The target, UPF0102 protein GX616_18640 from Planctomycetota: MDDRARLGRAGEKESERFLRRQGHKIVCRNYRCPAGEIDLVSLDGKTIVFTEVKTRSDSERANPEDAVNPTKRRRLVASAKCFIQKTRSQGRAYRFDILALTVNAEGGLDVEHFKSAFSCRY

The starting binder, a 115-residue nanobody: QVQLVESGGGLVQAGGSLRLSCAASGFTFPIFEMAWYRQAPGKEREWVAAIIIIDSAPKYADSVKGRFTISRDNAKNTVYLQMNSLKPEDTAVYYCYVLSDNDYWGQGTQVTVSA

Predicted starting complex, target first:
């Protein structure tokens, strides 16, 4: 198992714990459909939250612009539509978030949460 | 009003089988997960099996894999737990769980497995 795979899994587990501490209910992890994939799907109250997780191995702070380029945004939106159709969640509130994880000096992960990092008309 | 009604519990000898049912009604928000948890006397509630609606494969705790089968009747909004090769260690109150707009729990059904 390579170090990149281990860091990715650690980042996903920390992101899940973070969202649970914020009161989210985790719906699924690594949702895949023909249009793409979504790292985490959760509920924040009655709002369905589609979260992109970005993990960095150095101390560099995450930049929301890096996570929301037009191509990635289109794929994330298309994947969210697949999820909404399959779960029959049409008409429910939803949003797109970014969690940026940076390895800190103690070897742990610092989390920055960017709520509603971008919007899309659906 | 949301209701979860469990049934199918009882007393059974080791090696026997039971089938639990949980009928879910009153949900206006989408259901994302249906699951079974159990709680033995003096222990914390533990997860047993789940169907995550978007996921095609049921999930099981290691302690029940190969013996228990979770299934769902979408038309009736009912989830089942078929429990085979029961052991005394399976003795617990079994709870139905549904994730929708919130966490919803049934009142529980007792399963007792005698040696």
């Amino acid at each position: 198992m390579d170090d990149r795979a281990r860091l990715g899994r650690a980042g996903e587990k920390e992101s899940e714990r973070f969202l649970r501490r914020q009161g989210h209910k985790i719906v699924c992890r690594n949702y895949r459909c023909p249009a793409g994939e979504i790292d985490l799907v959760s509920l924040d109250g009655k709002t369905i939250v589609f979260t992109e997780v970005k993990t960095r191995s150095d101390s560099e702070r995450a930049n929301p612009e890096d996570a929301v380029n037009p191509t990635k945004r289109r794929r994330l939106v298309a994947s969210a539509k697949c999820f909404i159709q399959k779960t029959r969640s049409q008409g429910r509130a939803y949003r797109f978030d970014i969690l940026a994880l940076t390895v800190n000096a103690e070897g742990g992960l610092d989390v920055e949460h960017f709520k509603s990092a971008f919007s899309c008309r659906y | 009003q949301v209701q979860l009604v469990e049934s199918g519990g009882g007393l059974v000898q080791a090696g026997g089988s039971l089938r639990l049912s949980c009928a879910a009604s009153g949900f206006t928000f989408p259901i994302f997960e249906m699951a079974w948890y159990r709680q033995a006397p003096g222990k914390e509630r533990e997860w047993v099996a789940a169907i995550i609606i978007i996921d095609s494969a049921p999930k099981y705790a290691d302690s029940v894999k190969g013996r228990f089968t979770i299934s769902r009747d979408n038309a009736k909004n009912t989830v089942y737990l078929q429990m085979n090769s029961l052991k005394p260690e399976d003795t617990a109150v079994y709870y139905c769980y549904v994730l929708s707009d919130n966490d919803y729990w049934g009142q529980g059904t007792q399963v007792t497995v005698s040696a």

The site spans strands carrying target residues K25, V27, C28, Y31 and L43, a helix carrying F83, K86 and T87, and loops carrying K46, S89 and R92. It mixes hydrophobic surface with positive charge. Numbering runs sequentially along each chain, not by an antibody scheme.

In the nanobody's CDR1, the T28 backbone hydrogen-bonds to R92, F29 and P30 lie against the target's loops, and F32 rests on V27, L43, F83 and T87. I54 in CDR2 covers C28, Y31, F83 and K86. In CDR3, L99 sits against K25, V27 and L43, D101 touches K46, and D103 forms a salt bridge with K25.

All structures and binding outcomes here are computed predictions, not measurements. Each step edits the template, meaning the best design so far, and is compared with it.

We begin with F29V, for which predicted affinity falls. In the template, this CDR1 ring lies against the target's K46 and R92, whose long side chains suit a flat aromatic face. The variant has no reliable pose, but valine is probably too short to span the two.

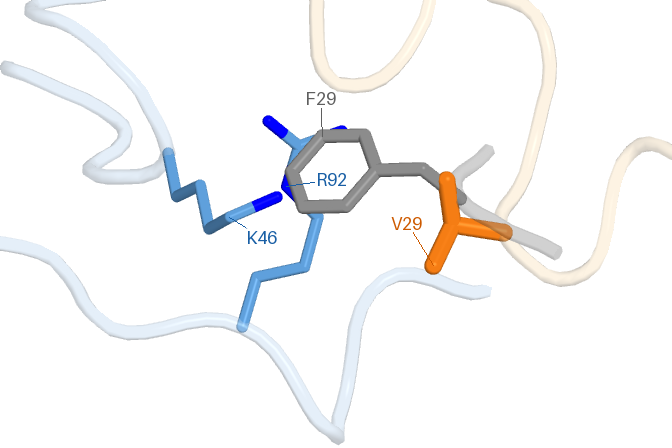
F29V near the target's K46 and R92, with the old side chain gray, the new one orange and target residues blue, as in every close-up. Here and below, any dashes link polar atoms that lie close in one sampled model; the discussion ignores those that don't recur across predictions.

The effect of M34A, also in CDR1, is a large drop in modelled binding. M34 has no consistent contact with the target and the variant finds no dependable pose, so contacts don't explain the loss. This position usually points into a nanobody's core, where it may support the loop.

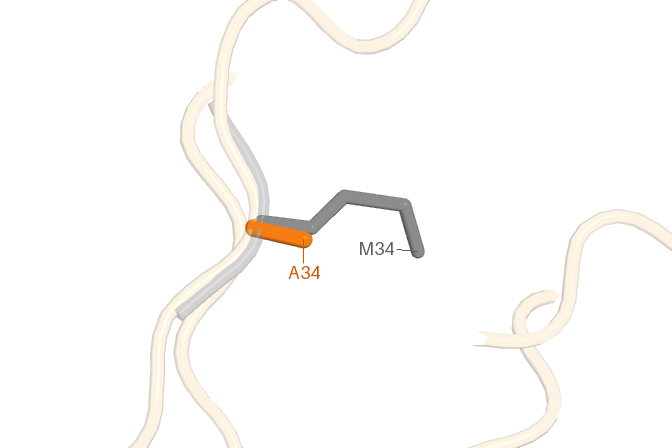
M34A laid onto the earlier design's pose, with no target residue close enough to draw.

Next comes P30H, which greatly diminishes predicted binding. The binder's P30 nestles against S89 and R92 in a target loop, and with histidine the complex becomes uncertain. Proline is compact and restricts the backbone, and a larger ring may disturb both the fit and the shape of CDR1.

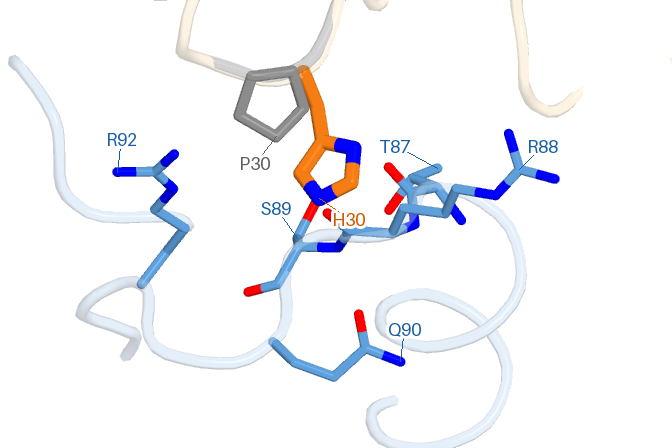
P30H laid onto the earlier design's pose, near target residues T87, R88, S89 and R92.

If P30G is introduced instead, binding is expected to weaken. Again no trustworthy pose emerges. Glycine adds no bulk, so crowding cannot be the whole story here. It likely gives up both proline's stiffness and its contact with the target's S89 and R92.

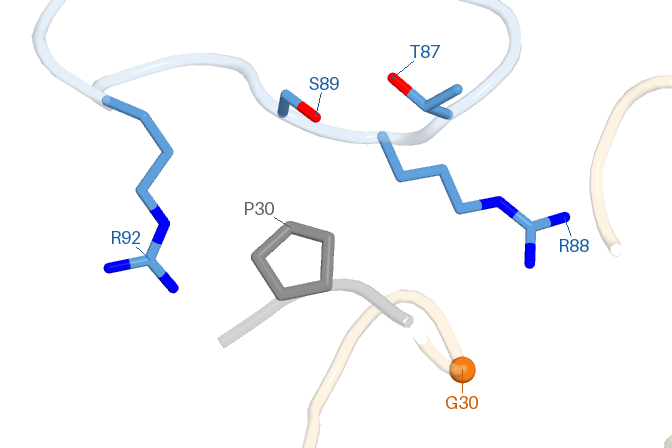
P30G laid onto the earlier design's pose, near target residues T87, R88, S89 and R92.

Edited by E33K, the binder is predicted to hold the target about as strongly as before. E33 in CDR1 has no lasting contact, whereas lysine reaches the backbone of the target's I26 with a hydrogen bond. The target's C28 also trades its contact with I54 for one with I52. These changes bring no clear gain, and the starting design remains the template.

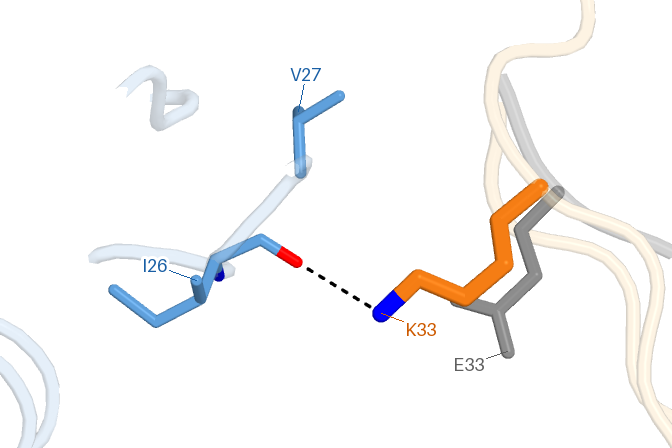
E33K beside the target's I26 and V27.

The variant combining F29Y, S100G, D101E and D103N has far lower predicted affinity. It alters the ring that meets the target's K46 and R92, plus CDR3 residues that graze L43, touch K46 and pair with K25. No convincing pose results. Asparagine cannot keep the K25 salt bridge, which is one plausible cost, but no single edit can be blamed.

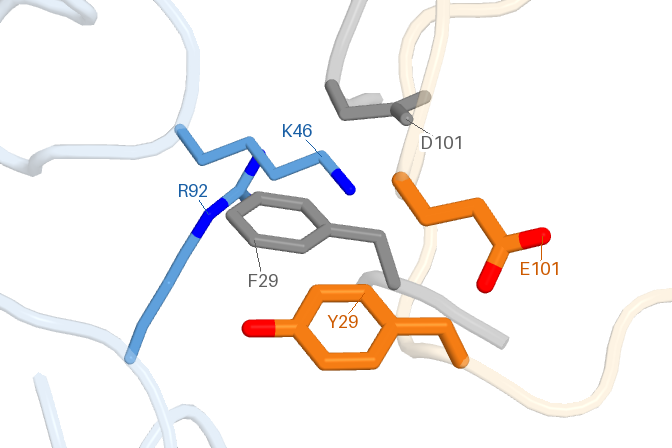
F29Y and D101E with the target's K46 and R92.

For the combination of E33K, I52L, I54P and N102D, predicted affinity rises. K33 again bonds to the target's I26 backbone. L52 only brushes V27 and C28, and D102 only brushes K25, much like the residues they replace. The main shift is in CDR2, where P54 exchanges isoleucine's broad contact for one with T87, and neighbouring I53 settles against Y31.

Proline may favor a useful loop shape, and D102 adds negative charge near a lysine. E33K was neutral alone and the others are not isolated, so the credit is shared. All four edits enter the template.

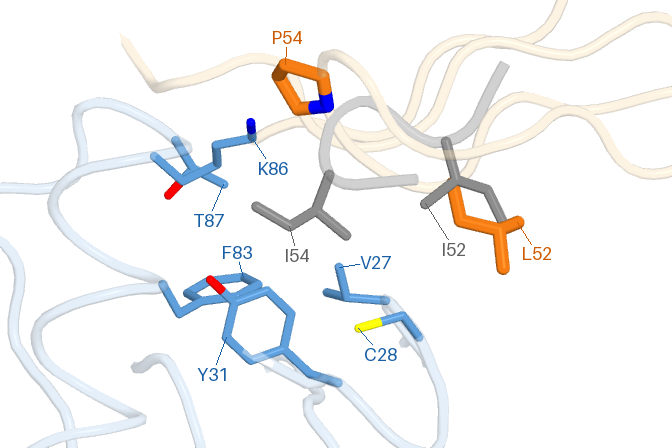
I54P and I52L with target residues V27, C28, Y31, F83, K86 and T87.

With L52R, modelled engagement of the target is reduced. Where leucine skims the target's V27 and C28, arginine bonds to the V27 backbone and leans on C28. The binder's P54 gains Y31, F83 and K86, while I53 loses Y31. The added contacts don't account for the decline, though placing a positive charge against an already basic site could be costly.

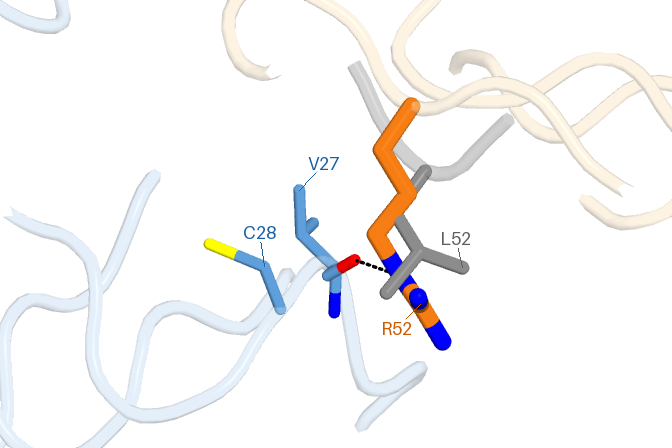
L52R beside the target's V27 and C28.

Here P30G, M34L, L52I and P54V are examined together, and they diminish predicted binding. V54 moves from the target's T87 to Y31, F83 and K86, while positions 34 and 52 still contribute little direct contact. G30 only grazes the target loop that proline rested on, and F32 picks up S89 and R92.

The binder also loses the T28 bond to R92, the I53 contact with Y31 and the D101 contact with K46. P30G is a suspect, given its earlier result alone, but the other edits may contribute.

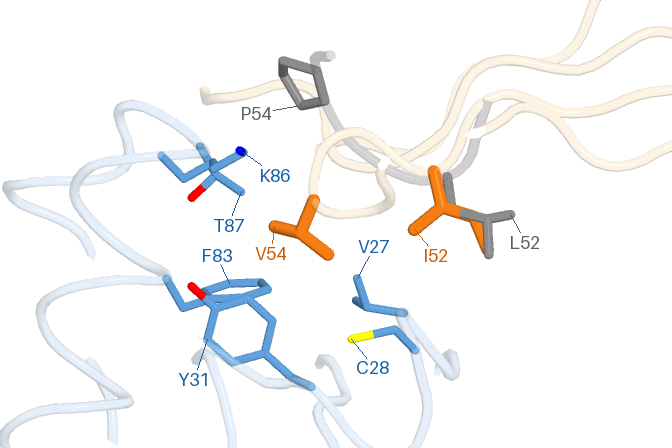
P54V and L52I near the target's V27, C28, Y31, F83, K86 and T87, with the old binder laid onto the new pose.

If F32H, P54L, L99Q and D101Q are introduced together, binding is expected to weaken sharply. In the template, F32 fills a largely hydrophobic patch formed by the target's V27, L43, I48, F83 and T87. P54 meets T87, L99 meets K25, V27 and L43, and D101 meets K46. The variant cannot be placed with confidence. Polar histidine looks ill suited to that patch, although its effect can't be separated from the rest.

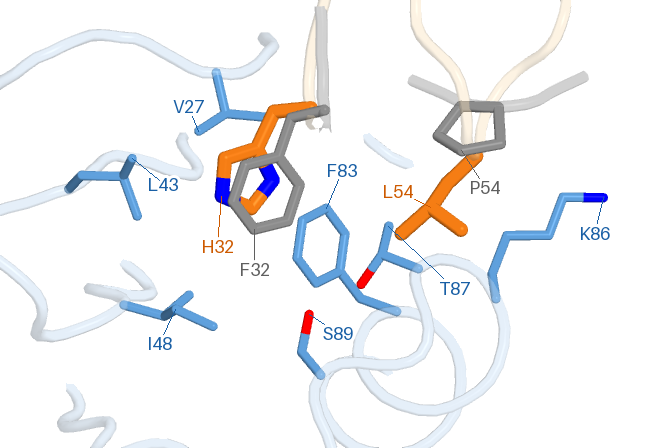
F32H and P54L laid onto the earlier design's pose, near target residues including V27, L43, F83 and T87.

Edited by P54K, the binder is predicted to hold the target far less strongly. Proline's contact with the target's T87 gives way to an unresolved complex. Lysine loosens CDR2 and would bring a positive charge close to the target's K86, and either could be responsible.

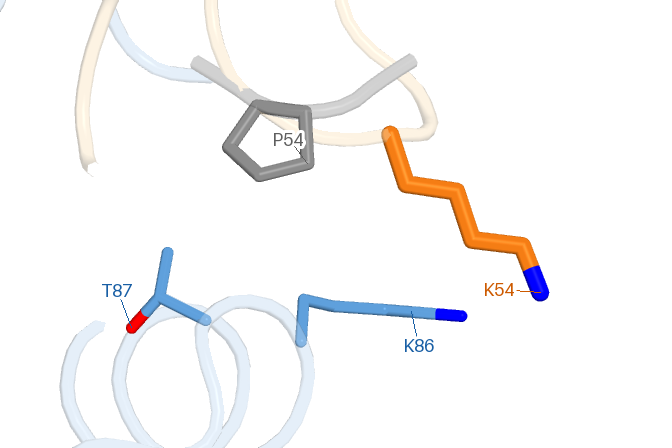
P54K near the target's K86 and T87.

The F29M variant has much lower computed affinity. Methionine keeps the contact with the target's R92 but misses K46. The T28 bond to R92 and the D101 contact with K46 go too, and I53 yields Y31 to P54. F32 gains S89 and R92, evidently without making up the difference. Together with valine's result, this suggests that a hydrophobic side chain is not enough and that the ring's shape matters.

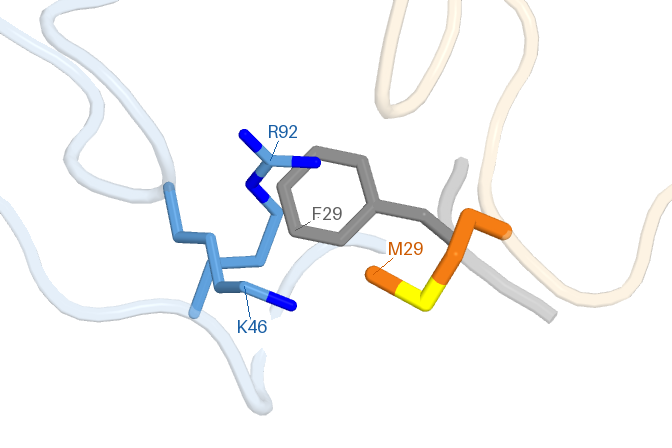
F29M with the target's K46 and R92.

For D55Q, in CDR2, predicted affinity rises. Aspartate has only a glancing contact with the target's K86, whereas glutamine hydrogen-bonds to the N30 backbone and lies against Y31. Next door, P54 gains F83 and takes over Y31 from I53. The longer, neutral side chain seems to seat the loop better than a charge with no firm partner. Q55 joins the template.

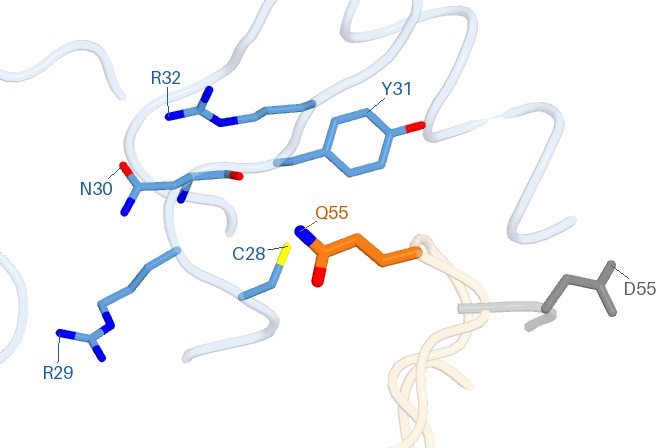
D55Q near target residues C28 to R32, with the old binder laid onto the new pose.

On this template, the effect of M34A is reduced modelled binding. Neither methionine nor alanine holds a contact with the target. Nearby, K33 gains bonds to the backbones of the target's I26 and V27, but P30 loses R92. That fits the idea that M34 positions CDR1 from behind.

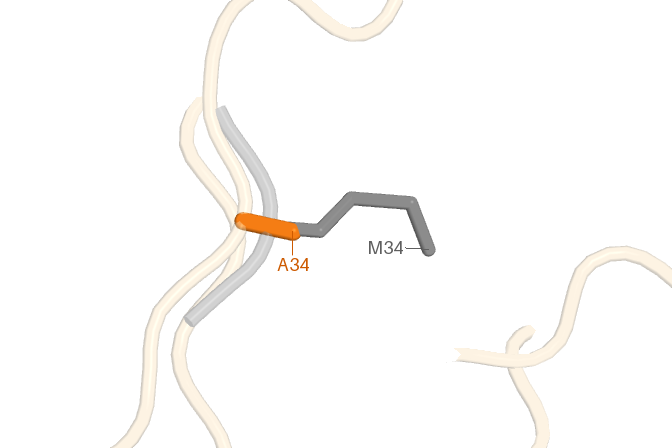
M34A, with no target residue close enough to draw.

Next is P30I, which greatly diminishes predicted binding. It replaces proline's contact with the target's S89 and R92, and no credible pose takes shape. Histidine, glycine and isoleucine differ widely in size and polarity, so the likeliest common problem is the loss of proline's constrained ring.

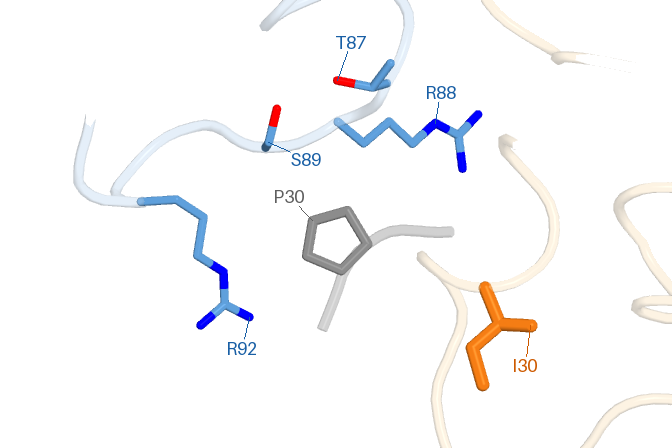
P30I laid onto the earlier design's pose, near target residues T87, R88, S89 and R92.

If L99S is introduced in CDR3, binding is expected to improve. Leucine lies against the target's K25 and V27, while serine hydrogen-bonds to K25, and the binder's F29 now reaches L43. There are losses too: F32 leaves I48, D101 is less snug against K46, and D102 gives up a salt bridge it had formed with K25. A small hydroxyl side chain may suit the lysine's tip while letting CDR1 settle. S99 is carried forward.

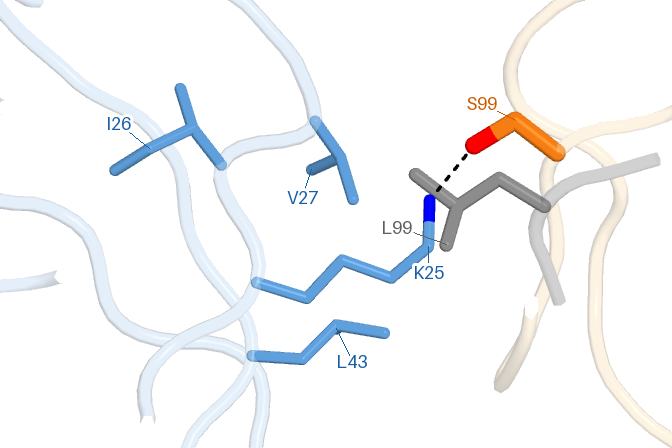
L99S with the target's K25, I26, V27 and L43.

Edited by D103E, the binder is predicted to hold the target less strongly. Both acids form the CDR3 salt bridge to the target's K25, and P54 even gains C28, so the contacts offer no explanation. Glutamate's extra flexibility may make the same bridge costlier to hold.

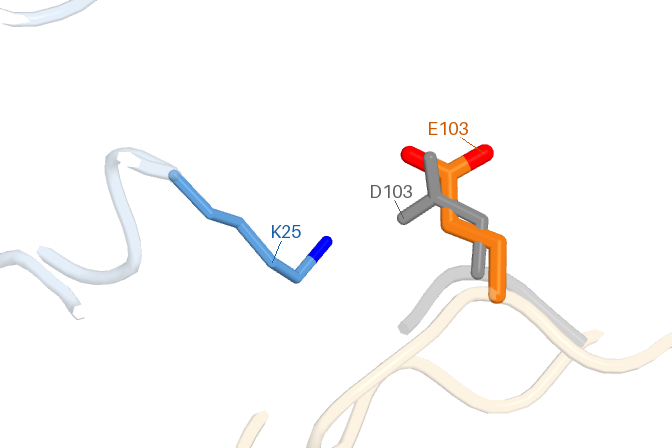
D103E beside the target's K25.

The P54G variant has far lower predicted affinity. Proline sits against the target's Y31, F83 and T87, while glycine just skims Y31 and K86. Removing the ring takes away a nonpolar surface and frees the backbone, and both probably matter.

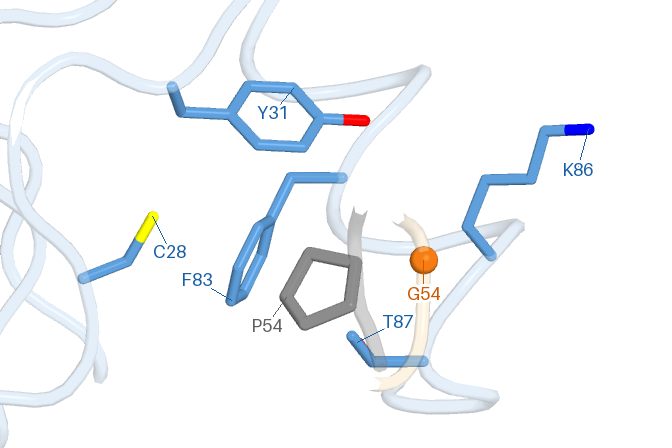
P54G with target residues C28, Y31, F83, K86 and T87.

The best design overall carries E33K, I52L, I54P, D55Q, L99S and N102D. It has a confidently modelled interface and is predicted to bind far better than the start.

Its sequence: QVQLVESGGGLVQAGGSLRLSCAASGFTFPIFKMAWYRQAPGKEREWVAAILIPQSAPKYADSVKGRFTISRDNAKNTVYLQMNSLKPEDTAVYYCYVSSDDDYWGQGTQVTVSA

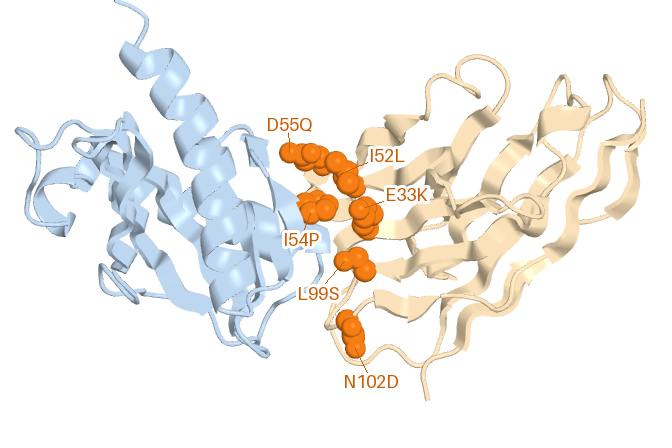
The final complex, with the target pale blue, the binder pale orange and side chains that differ from the start as orange spheres.

For this target, the predictions favor a firmly shaped CDR1. That means the T28 backbone bonded to R92, phenylalanine at 29 against L43, K46 and R92, and proline at 30 against S89 and R92. F32 covers the patch of V27, L43, F83 and T87, though it was never edited alone. M34 is worth keeping even without a direct contact.

In CDR2, they favor a compact nonpolar residue at 54, here proline, against the target's Y31, F83 and T87, with neutral glutamine at 55 beside Y31. In CDR3, they favor short polar and acidic side chains facing the target's lysines: S99 and D103 for K25, and D101, which forms a salt bridge in the final design, for K46.

They disfavor losing the ring at binder position 29 or 30, glycine at 54, positive charge at 52 or 54, alanine at 34 and a longer acid at 103. Extra contacts alone are a poor guide, since several variants gain them and are still predicted to bind more weakly.